Student: The target is the bacterial response regulator Rcp1: MGSQVRLLIVEDNEADAFLITETLQPGPLACDPVVVKDGVEACDYLHARAPYQDAAQPDLILLDMNLPRLNGHGVLREIRRDERLKRIPVVVLSSSDARPDVEESYDLGANCYVTKPVGLQEFQSRVKEIENFWLSVAQLP

The starting minibinder is: SREAFREWLARRLEQHQQEVDAYKEAGRRAREAGGDEEEIDRITHELIAGAALRLFLEIMQAIREFSQ

Co-folded model of the target and the binder:
Amino acid sequence: MGSQVRLLIVEDNEADAFLITETLQPGPLACDPVVVKDGVEACDYLHARAPYQDAAQPDLILLDMNLPRLNGHGVLREIRRDERLKRIPVVVLSSSDARPDVEESYDLGANCYVTKPVGLQEFQSRVKEIENFWLSVAQLP
Amino acid sequence: SREAFREWLARRLEQHQQEVDAYKEAGRRAREAGGDEEEIDRITHELIAGAALRLFLEIMQAIREFSQ
Repeated sequence: MGSQVRLLIVEDNEADAFLITETLQPGPLACDPVVVKDGVEACDYLHARAPYQDAAQPDLILLDMNLPRLNGHGVLREIRRDERLKRIPVVVLSSSDARPDVEESYDLGANCYVTKPVGLQEFQSRVKEIENFWLSVAQLP
Repeated sequence: SREAFREWLARRLEQHQQEVDAYKEAGRRAREAGGDEEEIDRITHELIAGAALRLFLEIMQAIREFSQ
């Protein structure tokens, strides 16, 4: 019941889902994200259709664009057309950095488009850069 | 708390959009000044991609901090 952030991860690649969830579990009170593996399952979850009748609305969705059955464009479109869901922040994750793919995602209402990190070393390097940035900002007036 | 996270995220997403808009505006001004269109597009794309990655990593950290 507590103050845990509600995160929905829509990702069919188990390694990518693991990397994301590993980043979120730094201690005993870490977020317990929901992971679904295709776009139809994501929409069932968001609309609380069986077996997700008791699902709580997420605070943030991490959406892979390359999904089986209903792809991420279809999921995003469905989210943005529903009055109950349309305001939920969506961060798109994709292996593509092509400008048309990025632009199409923003046109469909994505709040952010991120090219997936190449691997664990690159991800950890990016985390270190963020930590260094926070330390620098904390020292400024 | 969930409420603090939601407020932080809304504010941070607004800031992200402002950063993206600023990069696009800088690109437009550089084109008007006669800059190389392909180079301007490449740099603008790279800056926006970097900002997006920074935002993502900040969100992951914020989830950890506000969930504790």

How does it sit?

Tutor: It lays two helices against the target. On the first, Arg2 and Arg6 form salt bridges with target Asp59. On the second, Phe56, Met60 and Ile63 cover a hydrophobic surface that includes target Leu24, Leu62 and Phe123, while binder His45 and Ser67 hydrogen-bond to the target backbone at Asp97 and Val5, respectively. All structures and binding changes here are computed predictions, not measurements.

Student: What does the first round, F5W+E58M, do?

Tutor: Predicted binding is about unchanged. Binder Trp5 keeps target Val5 and trades Asp59 for Leu60, while binder Met58 finds no lasting partner. The starting design remains the parent sequence, on which the next swaps are made.

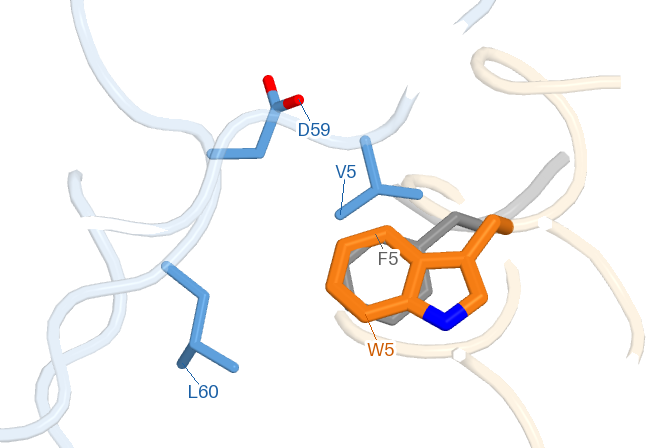
F5W near target Val5, Asp59 and Leu60, with the old side chain gray, the new one orange and target residues blue. In every panel, a dashed line is a polar contact in that particular model; only those that persist from model to model count as bonds in the text.

Student: And F5I+H45N+S67N?

Tutor: That is expected to hurt badly. The new asparagines lose the hydrogen bonds to the target backbone, and binder Ile5 misses target Asp59. Any of these losses could contribute.

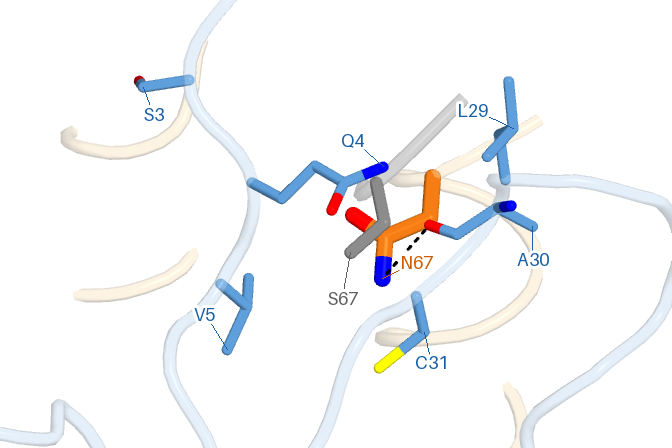
S67N beside target Val5, Ala30 and Cys31.

Student: What about L9W+E58Y+S67E?

Tutor: It is predicted to impair binding severely. Binder Leu9 rests against target Pro89, where tryptophan may be too bulky, but the variant has no reliable placement to check.

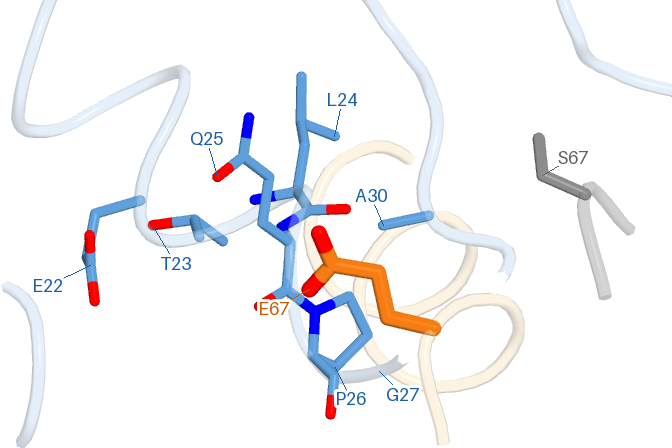
S67E overlaid on the earlier design's pose, near target Leu24, Pro26 and Ala30.

Student: How does R42W+A52F+R64L fare?

Tutor: These swaps are expected to hurt greatly, and the docking becomes uncertain. In the parent sequence, Arg64 lies against target Leu24 and Pro26, and binder Ala52 grazes target Cys112, Tyr113 and Val114. Phenylalanine might crowd that strand.

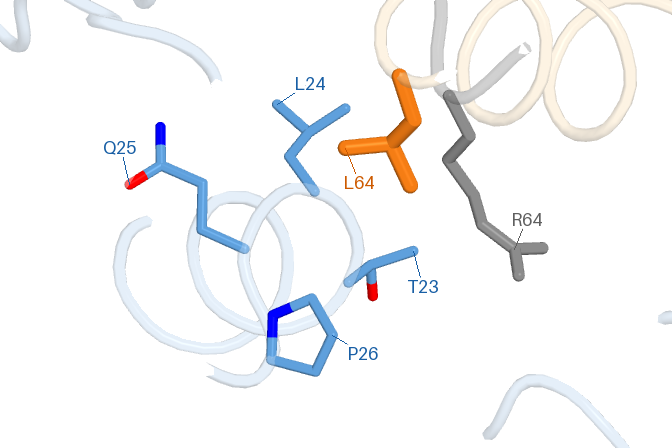
R64L near target Thr23, Leu24 and Pro26.

Student: And S1T+L53V?

Tutor: The pair is predicted to impair binding. Binder residue 1 still just brushes target Ser3. The binder's shorter Val53 loses a faint contact with target Arg126, and binder Met60 leaves target Thr23, small changes that explain little.

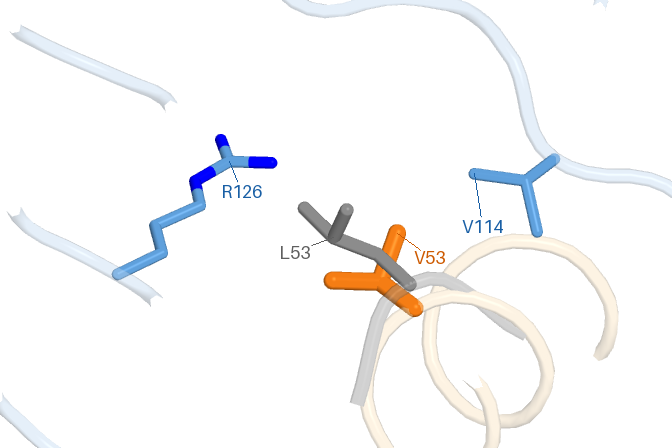
L53V beside target Val114 and Arg126.

Student: What comes of R42Q+A52M?

Tutor: It is expected to hurt badly, leaving no dependable pose. Binder Arg42 only skims target Arg99 in the parent sequence. Methionine at binder position 52 may be hard to fit against the target strand, though that remains a guess.

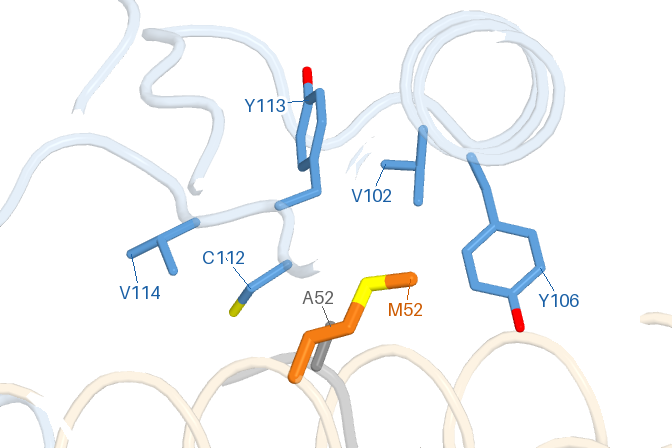
A52M near target Tyr106, Cys112, Tyr113 and Val114.

Student: What happens with R2G+E58K?

Tutor: This is expected to help, and it becomes the parent sequence. Binder Gly2 keeps the backbone hydrogen bond to target Ser3, giving up the Asp59 salt bridge but escaping the like charge of target Arg6. Charge relief is a doubtful explanation, since the binder's own Arg6 now approaches that arginine. Binder Lys58 has no stable contact, and neither swap is isolated.

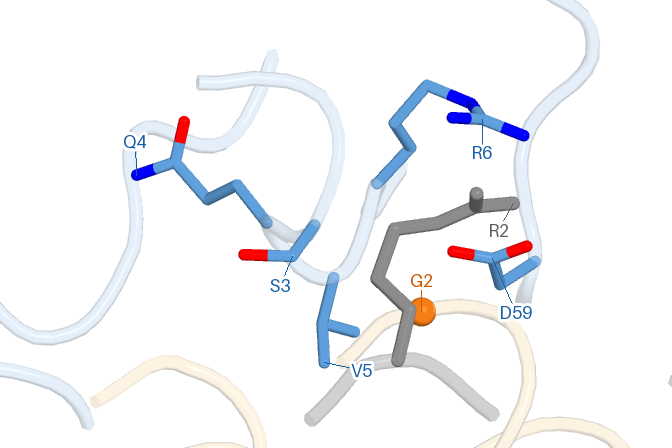
R2G beside target Ser3, Arg6 and Asp59.

Student: Where does G27L+H45R+L53Q lead?

Tutor: It is predicted to impair binding sharply. In the parent sequence, Gly27 has no regular partner, His45 meets target Asp97, Arg99 and Val102, and binder Leu53 lies on target Arg126 and Val127. An arginine beside target Arg99 could be repelled, but the new placement is too uncertain to tell.

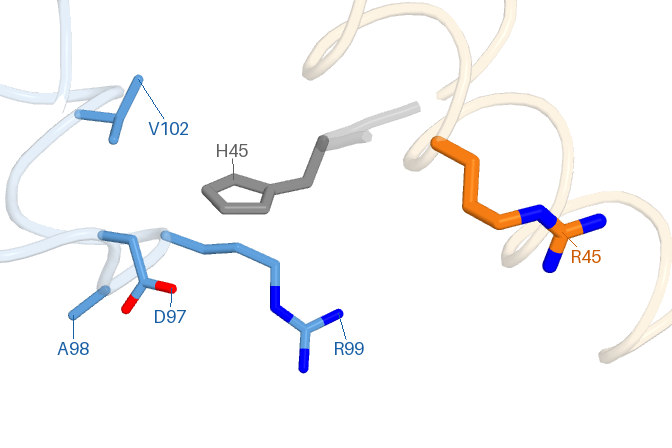
H45R overlaid on the earlier design's pose, near target Asp97, Arg99 and Val102.

Student: And A52Q+L53K+R54K?

Tutor: This round is expected to hurt greatly. Binder Gln52 gains a hydrogen bond to target Tyr106, so a larger residue can fit there. But neither new lysine holds on to the target, and binder His45 loses its backbone hydrogen bond. Those losses may outweigh the gain.

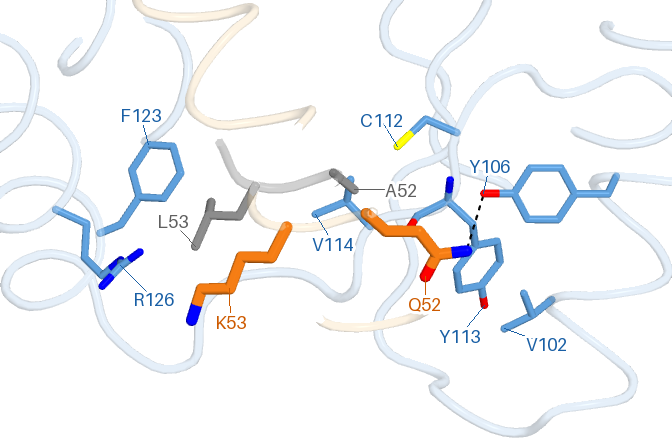
A52Q+L53K near target Tyr106, Cys112, Tyr113 and Arg126.

Student: What does I48V+S67W do?

Tutor: It is predicted to impair binding. Binder Val48 settles against target Tyr106, and binder Trp67 trades target Ala30 for Val5. Meanwhile binder Ile63 loses target Val5 and Leu7, suggesting that the large ring displaces a neighbour's packing.

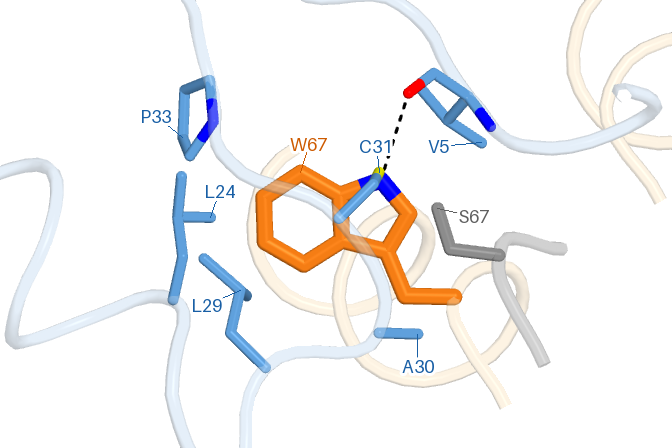
S67W beside target Val5, Ala30 and Cys31.

Student: How about L47F+I48Q+L53Q?

Tutor: Binding is expected to stay much the same, and the parent sequence stands. Binder Gln48 makes fuller contact with target Tyr106, while the other swaps give up packing on target Trp134, Arg126 and Val127. The gain and losses may cancel.

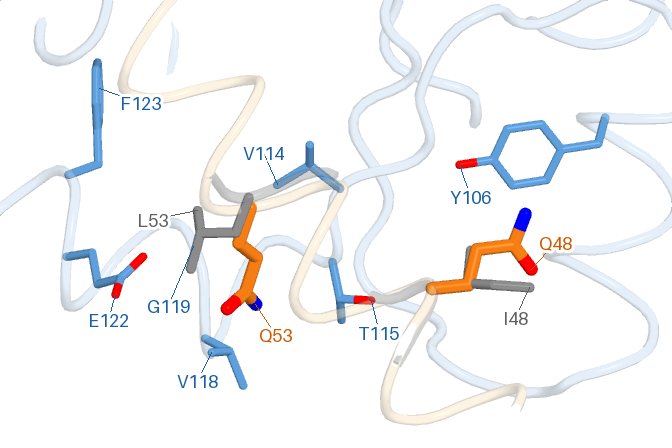
I48Q+L53Q near target Tyr106, Val114 and Thr115.

Student: And R6H+G50W+S67L?

Tutor: Together they are predicted to impair binding severely, with no trustworthy pose. Histidine is unlikely to preserve binder Arg6's salt bridge to target Asp59. The other swaps add bulk where binder Gly50 grazes target Ile130 and binder Ser67 meets target Ala30 and Cys31. Their effects cannot be separated.

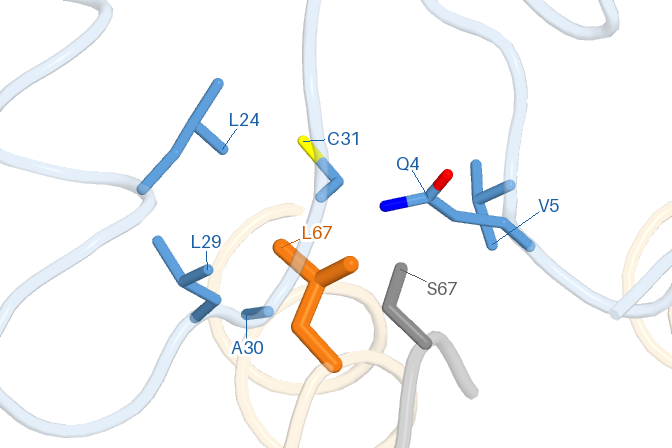
S67L overlaid on the earlier design's pose, near target Val5, Ala30 and Cys31.

Student: What is the effect of H45Q+I63F?

Tutor: The pair is expected to hurt badly. Binder Gln45 keeps target Arg99 but loses Val102 and the hydrogen bond to Asp97. Binder Phe63 reaches target Leu29 and Pro33 while leaving Cys31. Either the lost bond or the rearranged packing could be responsible.

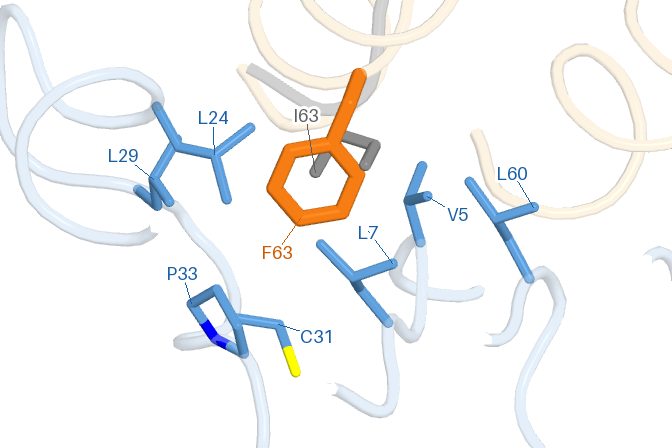
I63F among target Val5, Leu7, Leu24, Leu29 and Pro33.

Student: And G2R+V20M+K58E?

Tutor: This is predicted to improve binding and becomes the parent sequence. Binder positions 2 and 58 return to their starting residues, restoring Arg2's salt bridge to target Asp59. On the binder's first helix, Val20 has no lasting contact, whereas Met20 reaches target Tyr106. Its longer, flexible, nonpolar side chain plausibly suits that aromatic ring.

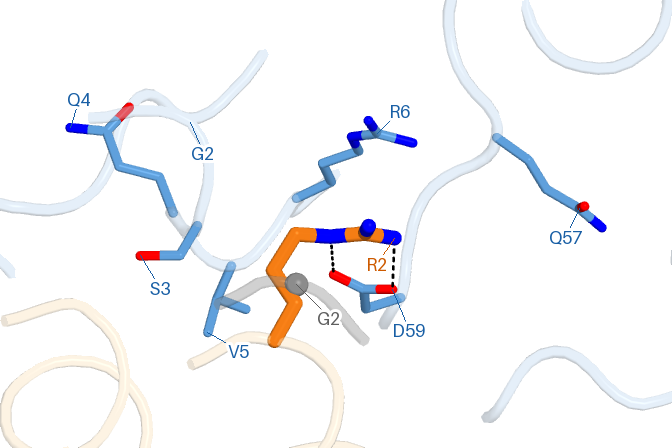
G2R beside target Ser3, Gln4, Arg6 and Asp59.

Student: How does Y23W+R29E+H45R turn out?

Tutor: It is expected to hurt. Binder Trp23 gains target Trp134, and binder Glu29 stays out of contact. Binder Arg45 remains against target Arg99 but loses Val102 and the Asp97 hydrogen bond, which may cost more than the new packing returns.

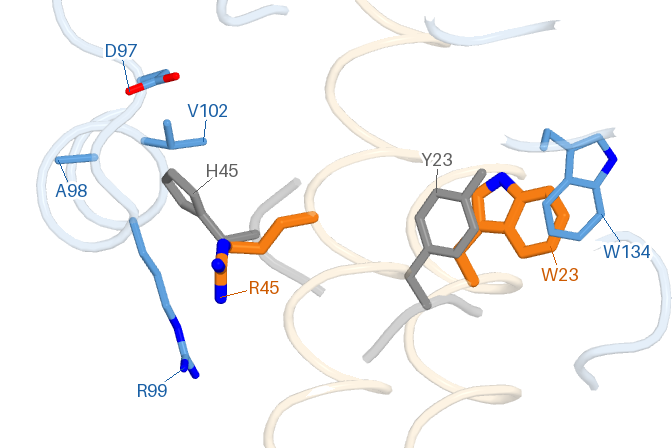
Y23W+H45R with target Asp97, Arg99, Val102 and Trp134.

Student: What about M20V+I40L?

Tutor: It is predicted to impair binding. Returning to binder Val20 removes that position's contact with target Tyr106, while binder residue 40 has no regular partner either way. Losing methionine seems the likelier cause.

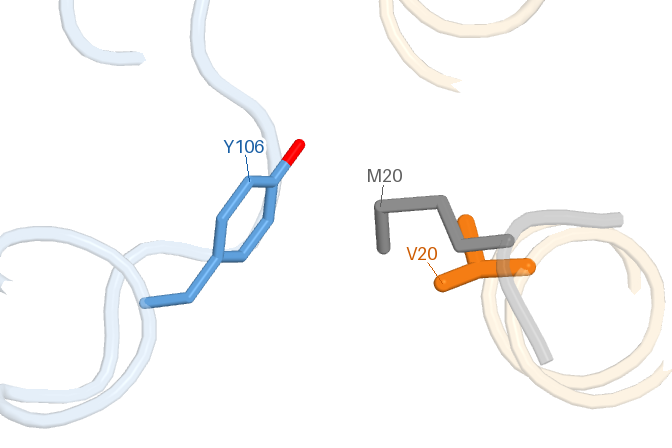
M20V beside target Tyr106.

Student: And M20V+E32A+H45E?

Tutor: That is expected to hurt greatly. Binder Glu45 forms a salt bridge with target Arg99 but loses the Asp97 hydrogen bond, as a charged glutamate has no hydrogen to donate. Target Tyr106 loses both binder Met20 and a hydrogen bond from binder His16, while binder Ala32 stays out of contact. The new charge pair apparently cannot compensate.

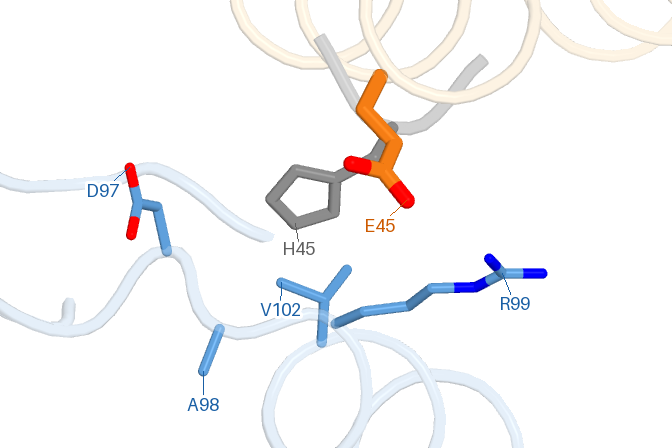
H45E near target Asp97, Arg99 and Val102.

Student: Which design comes out best overall?

Tutor: The one from the G2R+V20M+K58E round: SREAFREWLARRLEQHQQEMDAYKEAGRRAREAGGDEEEIDRITHELIAGAALRLFLEIMQAIREFSQ

Its only difference from the start is V20M, so that swap accounts for its better predicted binding. Confidence in the modelled interface is moderate.

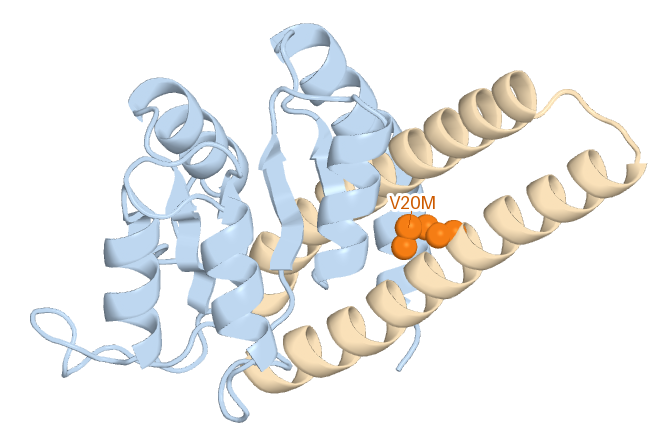
The whole final complex, with the target pale blue, the binder pale orange and the V20M side chain as orange spheres.

Student: So what does this target want from a binder?

Tutor: The predictions favor a long nonpolar side chain at binder position 20 to reach target Tyr106, and histidine at 45 to bond with the backbone of target Asp97. Every replacement of that histidine fares worse, though always alongside other swaps. Hydrophobic binder residues Phe56, Met60 and Ile63 carry the modelled core, although Phe56 and Met60 are never varied. At the edges, the binder's Arg2 and Arg6 lie against target Asp59, with Arg2 apparently dispensable, and its small Ser67 bonds to the target backbone. The predictions disfavor combinations that enlarge binder Ala52 or Ser67, or that gain a new contact at the price of the His45 hydrogen bond.